User: The target is Killer suppression protein HigA from Pseudomonas.

Target sequence: MSLDISYSDKKLRNICEKESVAKRHFPLAVVRTLHRRIDDICAADDLFDLPVTLDFLSRIPPGSFSIALSEGYSALFCAVDQKMPTDVHGNVNWQMVRRIKLVEISRDA

Starting nanobody, numbered sequentially along the chain: EVQLVESGGGLVQAGGSLRLSCVASGIILDSKLLAWYRQPPGNERDWVATIIADMLNYADSVKGRFTVSRDNAKNTLYLQMNSLEPEDTATYYCWDYKRNIWGQGTLVTVSS

A model of the two together, with the target as the first chain:
């Protein structure tokens, strides 16, 4: 059983699904890292099975995280489970999250 | 130059309402993640509300009282604040994730 990924718009979905489209927007190394991360997510049982560090920067609102790609790019995700799993303190229980949305790909300033 | 400018703050009695605006200049406000934060006097900046990919999220303390929205034609992010309480007193800031920029803030004071 794997995580379920959705996309904030069709342009972003096309970037994640088609290397030829993605290469128009990002350097090739970033594209290949992006597609590898999408494949990793689709194969994982939960977010902590991923072979990468999730970034919950203090400025990022609750329910969101980013994954570093390459060349200073990051992919921003949010949890979209219909009933949000929370721990005893009311924080998102990320190990129990099953649905995430890719919201934006951007380069650090 | 690129700026976010908040406005609409002021002094209001408990139970009252205010609408804050955050207008972008020098950029199109097209980030998929836009947020409001507030800094109460003498305290750290706390998250208030978020628009992320057309979803709206709120801190528990403001749920049901505050509404975040955007108007792309006016390049503006809004925060409608209803049923204000003295604990809502703070400087309110807007934040654009994509560019990692903040506004200068607008002060809201809620008196009892």
């Amino acid at each position: 059983m794997s995580l379920d990924i959705s996309y904030s718009d069709k342009k972003l979905r096309n970037i994640c699904e088609k290397e030829s489209v993605a290469k128009r927007h990002f350097p090739l190394a970033v594209v290949r890292t992006l597609h590898r991360r999408i494949d990793d997510i689709c194969a994982a049982d939960d977010l902590f099975d991923l072979p990468v560090t999730l970034d919950f920067l203090s400025r990022i609102p609750p329910g969101s995280f980013s994954i570093a790609l390459s060349e200073g790019y990051s992919a921003l995700f949010c949890a979209v489970d219909q009933k949000m799993p929370t721990d005893v303190h009311g924080n998102v229980n990320w190990q129990m999250v099953r649905r995430i949305k890719l919201v934006e790909i951007s380069r650090d300033a | 130059e690129v700026q976010l400018v908040e406005s609409g703050g002021g002094l209001v009695q408990a139970g009252g309402s205010l609408r804050l605006s955050c207008v972008a200049s020098g950029i199109i406000l097209d980030s998929k993640l836009l947020a409001w934060y507030r800094q109460p006097p003498g305290n750290e900046r706390d998250w208030v509300a978020t628009i992320i990919a057309d979803m709206l999220n709120y801190a528990d303390s403001v749920k049901g009282r505050f509404t975040v929205s955007r108007d792309n034609a006016k390049n503006t992010l809004y925060l409608q604040m209803n049923s204000l309480e003295p604990e809502d007193t703070a400087t309110y800031y807007c934040w654009d994730y994509k560019r990692n920029i903040w506004g200068q803030g607008t002060l809201v004071t809620v008196s009892s």

All structures and binding outcomes here are computational predictions, and none has been measured.

Is the nanobody predicted to be a worse binder after N100I?

Expert: Yes, it is predicted to bind worse. The binder's N100, in CDR3, hydrogen-bonds to target R59. Isoleucine cannot make that bond, which may contribute, though the variant has no reliable pose to inspect.

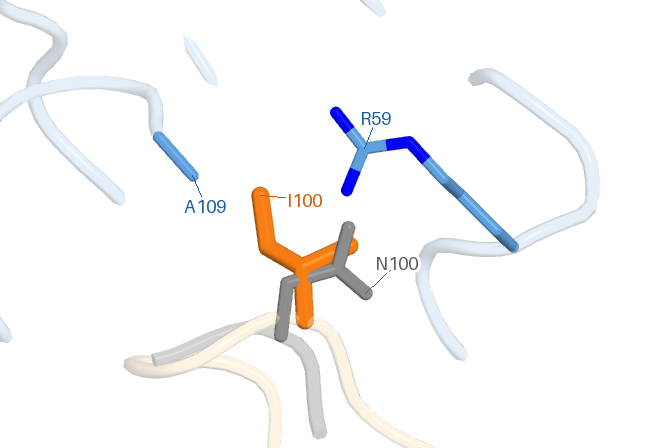
N100I near target R59 and A109, with the old side chain gray, the new one orange and target residues blue. The close-ups each come from a single predicted structure, whose polar contacts are dashed; the description keeps to bonds found in a majority of the models.

User: Is Y97S+N100I expected to enhance or reduce affinity?

Expert: It is expected to reduce it sharply, and the binding mode becomes uncertain. Besides changing position 100, it removes the CDR3 ring that rests against target L76. Serine appears to compound the loss in this combination.

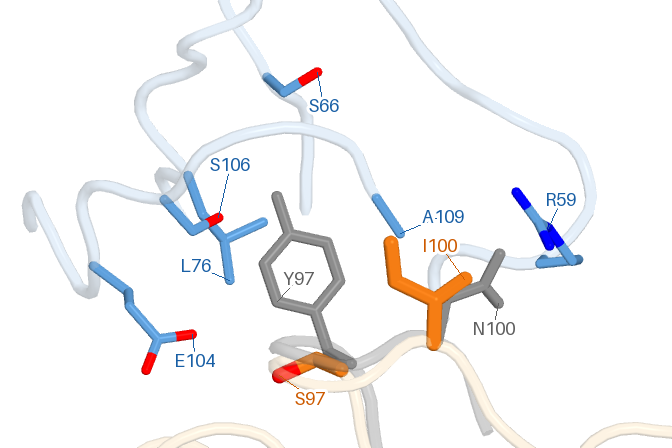
Y97S+N100I, overlaid on the parent's pose, near target R59, L76 and E104.

User: Is W95D+N100Q likely to keep, gain or lose binding?

Expert: It is likely to lose binding. In CDR3, W95 lies against target R59 and P61, a broad contact that aspartate could hardly replace. Glutamine also lengthens the side chain bonded to R59. Neither effect is isolated, and no dependable pose emerges.

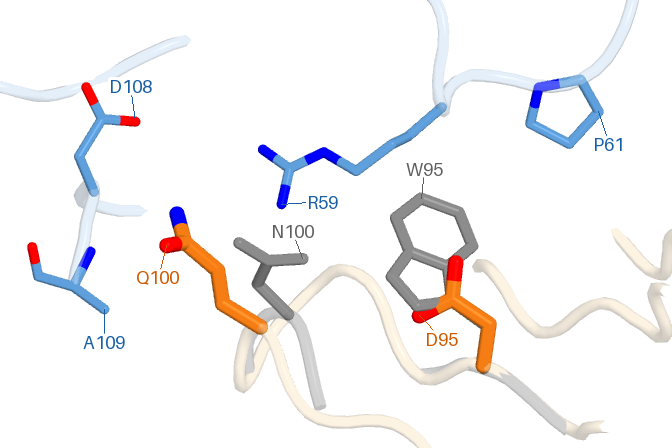
W95D+N100Q, overlaid on the parent's pose, near target R59 and P61.

User: If we introduce S31K+W95E, should we expect improvement?

Expert: No, expect a decline, again with uncertain geometry. S31 in CDR1 only grazes target E104. Both new charges look complementary to nearby target residues, but they may not repay the loss of the tryptophan ring.

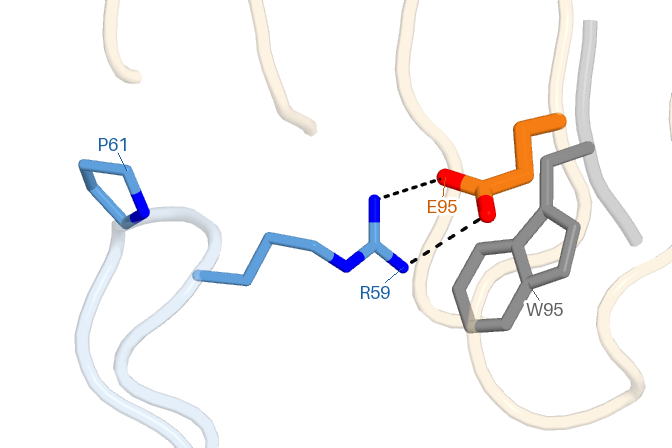
W95E beside target R59 and P61.

User: Does M55K+Y97L leave predicted affinity intact?

Expert: No, predicted affinity drops steeply. M55 in CDR2 contacts target V80, a nonpolar partner that probably suits lysine poorly, while leucine reshapes the contact with target L76. The variant cannot be placed reliably, and either mutation could be responsible.

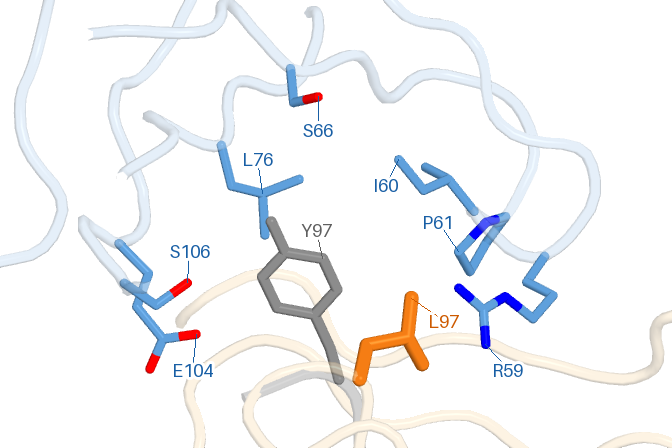
Y97L, overlaid on the parent's pose, near target L76, E104 and S106.

User: Is A53D+N100D expected to increase affinity?

Expert: Yes, an increase is expected. In CDR2, D53 keeps alanine's contact with target V103 and adds a salt bridge to target K101. The binder's D54 also pairs with K101, and its I52 reaches target L76. D100 gives up the bond to target R59 and finds no stable partner. The contacts point to D53, though it is not tested alone. The parent sequence now carries both mutations.

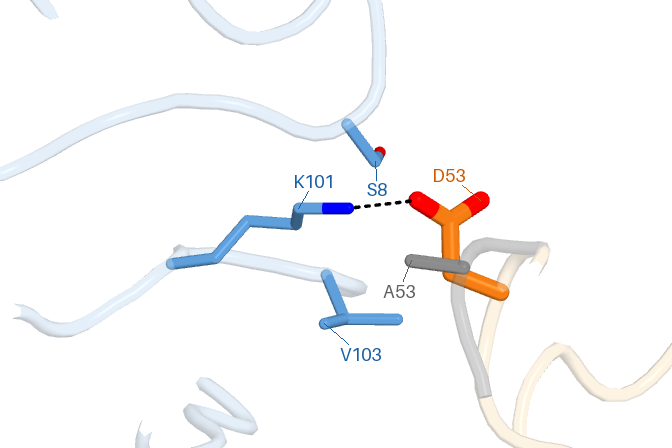
A53D beside target S8, K101 and V103.

User: Is the nanobody predicted to bind worse after K32Y+D53E?

Expert: Yes, it is predicted to bind far worse. K32 in CDR1 lies along target V103 and E104, with a backbone hydrogen bond to E104. Tyrosine may crowd that spot, and the longer glutamate may misalign the bridge to target K101, but no reliable structure settles this.

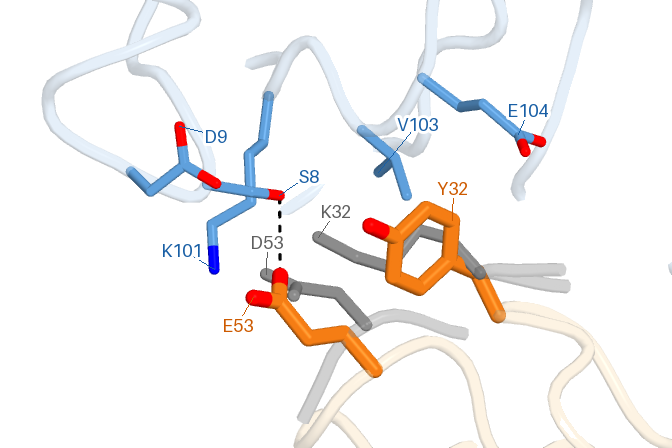
K32Y+D53E near target D9, K101, V103 and E104.

User: Should S31G+L33Y enhance or reduce affinity?

Expert: A large reduction is expected, with no convincing pose. L33 in CDR1 sits against target P61 and L76, where tyrosine may be too bulky. Glycine removes only a marginal contact with target E104, but could loosen the loop.

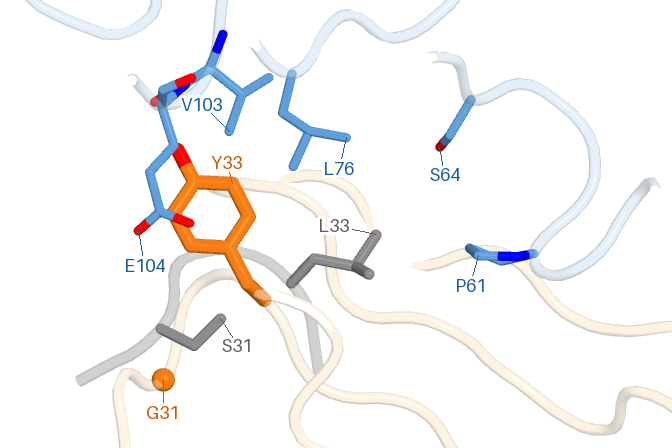
S31G+L33Y, overlaid on the parent's pose, near target P61, L76 and E104.

User: Is Y97S alone likely to keep, gain or lose binding?

Expert: It is likely to gain binding, and it joins the parent sequence. Serine only brushes target L76, E104 and S106, but other contacts shift. The binder's K32 meets target S8, D53 hydrogen-bonds to S8, and D100 reaches target R59. Meanwhile I52, D53 and D54 lose target L76, V103 and K101, respectively. Removing the ring may let the binder settle differently. Since Y97S fares badly alongside N100I, its benefit seems to depend on the surrounding sequence.

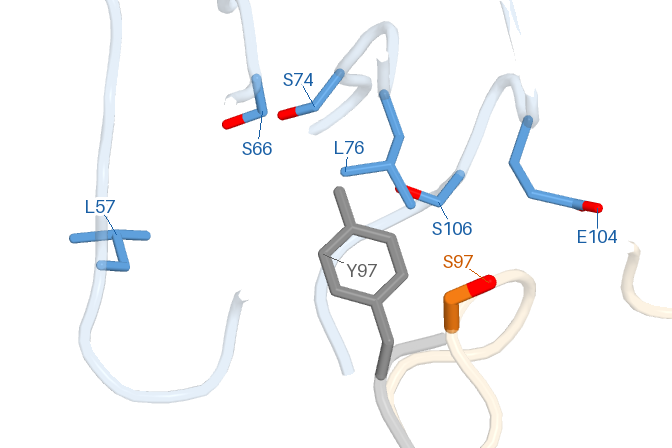
Y97S near target L76, E104 and S106.

User: If we introduce I52F+S97Y, should we expect improvement?

Expert: No, expect a steep decline and an uncertain pose. Restoring tyrosine undoes the last gain. I52 in CDR2 fits against target C78 and V103, where phenylalanine may be too large, though its share is unknown.

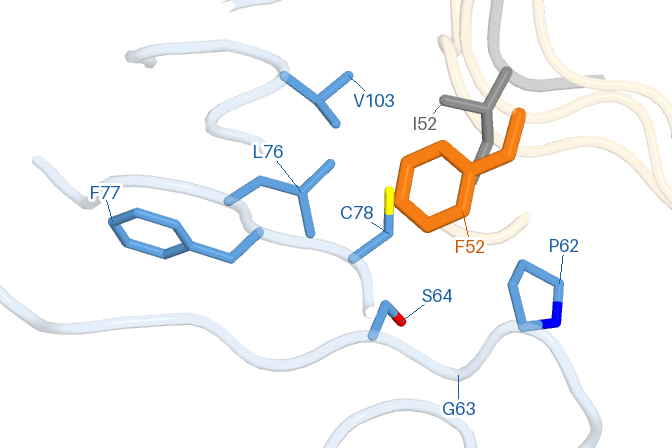
I52F near target L76, C78 and V103.

User: Does L33F+D53Q leave predicted affinity intact?

Expert: No, predicted affinity falls sharply. Neutral glutamine cannot keep the salt bridge to target K101, and phenylalanine adds bulk against target P61 and L76. Both are plausible causes, with no trustworthy pose to distinguish them.

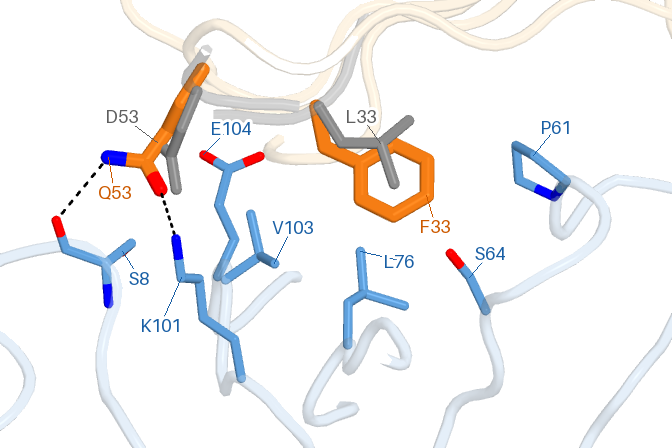
L33F+D53Q near target S8, P61, L76 and K101.

User: Is K32H+A35V expected to increase affinity?

Expert: Yes, an increase is expected, and both CDR1 mutations enter the parent sequence. H32 keeps lysine's contacts with target S8, D9, V103 and E104, including the backbone bond, and trades a salt bridge to D9 for a hydrogen bond. V35 presses against target P61, which alanine hardly reaches, plausibly filling a gap.

Elsewhere, the binder's L33 shifts from target L76 to V103, W95 leaves P61, and D100 contacts target A109 and hydrogen-bonds to its backbone. The credit cannot be divided between the mutations.

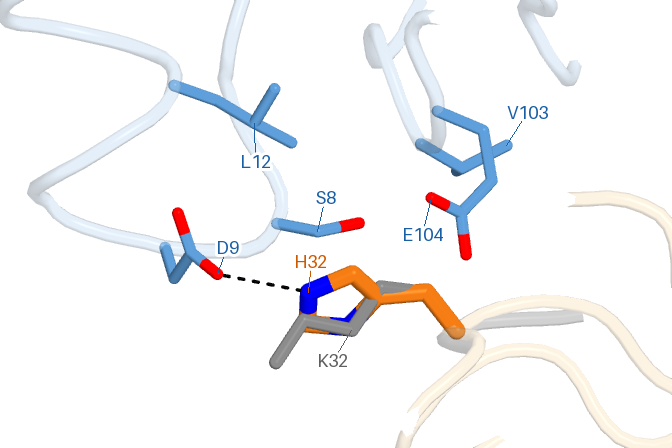
K32H near target S8, D9, V103 and E104.

User: Is the nanobody predicted to bind worse after H32K+W95Y?

Expert: Yes, it is predicted to bind much worse. Lysine holds target V103 and E104 but misses S8 and D9, and tyrosine fails to keep tryptophan's contact with target R59. The binder's L33 also loses target V103, V35 loses P61, and D53 loses its bond to S8, suggesting a wider loosening.

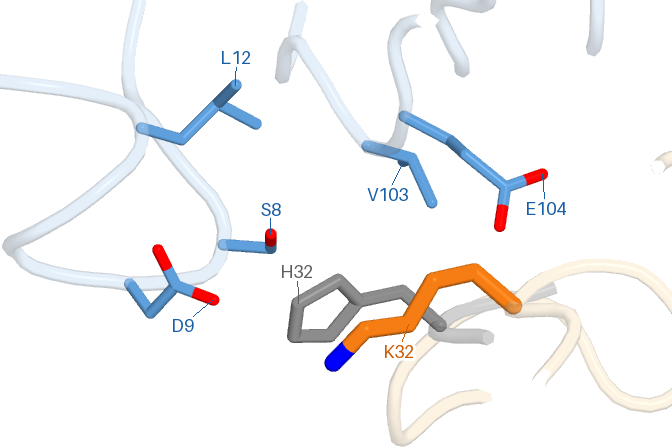
H32K near target S8, D9, V103 and E104.

User: Is S97N+R99S expected to enhance or reduce affinity?

Expert: It is expected to reduce it greatly. Both CDR3 residues make only glancing contacts, S97 with target L76, E104 and S106, and R99 with target R107 and A109. Those contacts do not explain the loss, and the variant's placement is uncertain.

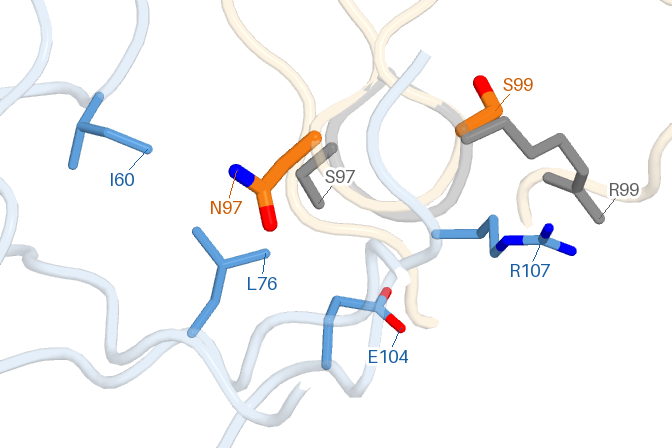
S97N+R99S, overlaid on the parent's pose, near target L76, E104 and R107.

User: Is H32K+D100I likely to keep, gain or lose binding?

Expert: It is likely to lose much of its binding, and no clear pose remains. In the parent sequence, D100 forms a salt bridge with target R59 and bonds to the A109 backbone, despite the like charge of target D108 nearby. Isoleucine's side chain offers no such polar interactions, and reverting H32 may add to the cost.

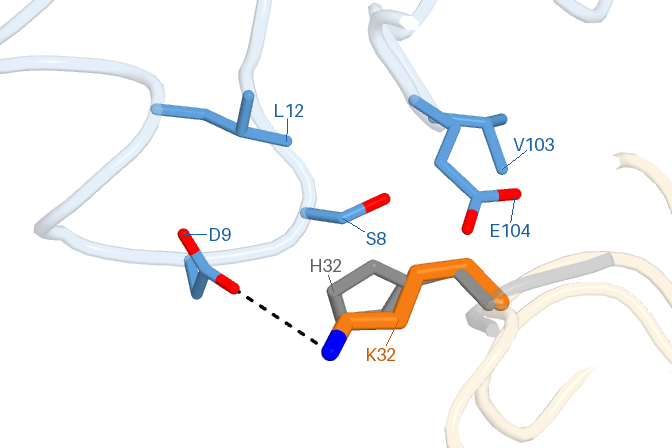
H32K near target S8, D9, V103 and E104.

User: If we introduce V35A+K98R, should we expect improvement?

Expert: No, expect a large decline. In CDR3, R98 keeps lysine's contact with target E104 and adds a salt bridge, but A35 loses hold of target P61. The binder's H32 also loses target V103, and D100 loses its packing against R59 and its bond to A109. The new bridge apparently cannot offset these losses.

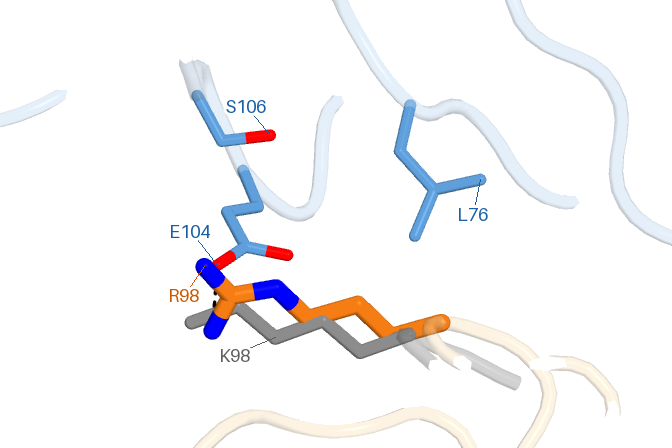
K98R near target L76, E104 and S106, with the parent overlaid on the variant's pose.

User: Does T50D+S97F leave predicted affinity intact?

Expert: No, predicted affinity drops heavily, leaving no reliable pose. T50 in CDR2 touches target P61, where aspartate would put a charge against a nonpolar ring. Phenylalanine returns bulk to position 97, where serine is preferred to tyrosine once D53 and D100 are present. Either could hurt.

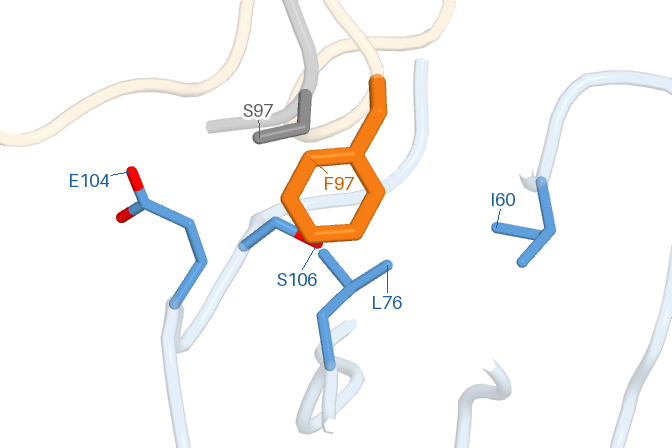
S97F, overlaid on the parent's pose, near target L76, E104 and S106.

User: Which design comes out best, and what does this target want?

Expert: The best carries K32H+A35V+A53D+Y97S+N100D. It has a confidently modelled interface and is predicted to bind far better than the start.

Final sequence: EVQLVESGGGLVQAGGSLRLSCVASGIILDSHLLVWYRQPPGNERDWVATIIDDMLNYADSVKGRFTVSRDNAKNTLYLQMNSLEPEDTATYYCWDSKRDIWGQGTLVTVSS

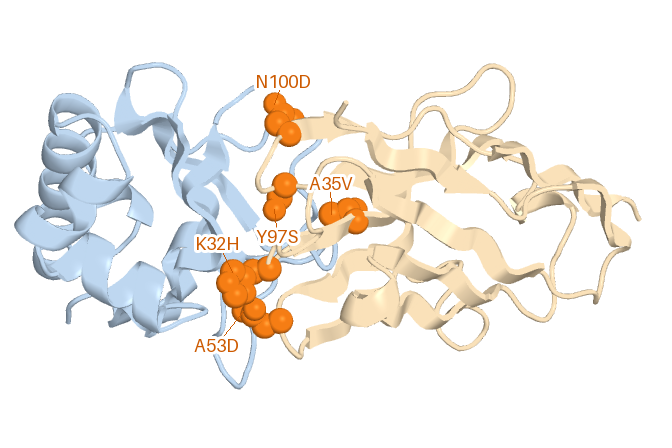
The final complex, with the target pale blue, the binder pale orange and the mutated side chains as orange spheres.

The predictions favor modestly sized, largely nonpolar side chains at the center: binder L33, V35 and T50 around target P61, I52 against C78 and V103, and M55 against V80. Target R59 is surrounded by binder W95 and framework residues Y37 and W102, while framework W47 covers target P62.

They also favor well-placed polar groups: binder H32 for target D9 and E104, D53 for S8 and K101, and D100 for R59 and A109. With those aspartates present, a small serine suits binder position 97.

They disfavor isoleucine at binder position 100, and variants that replace W95, put aromatics at 33 or 52, add charge at 50 or 55, or shrink V35. Most of these warnings come from paired mutations, so the individual causes remain inferences.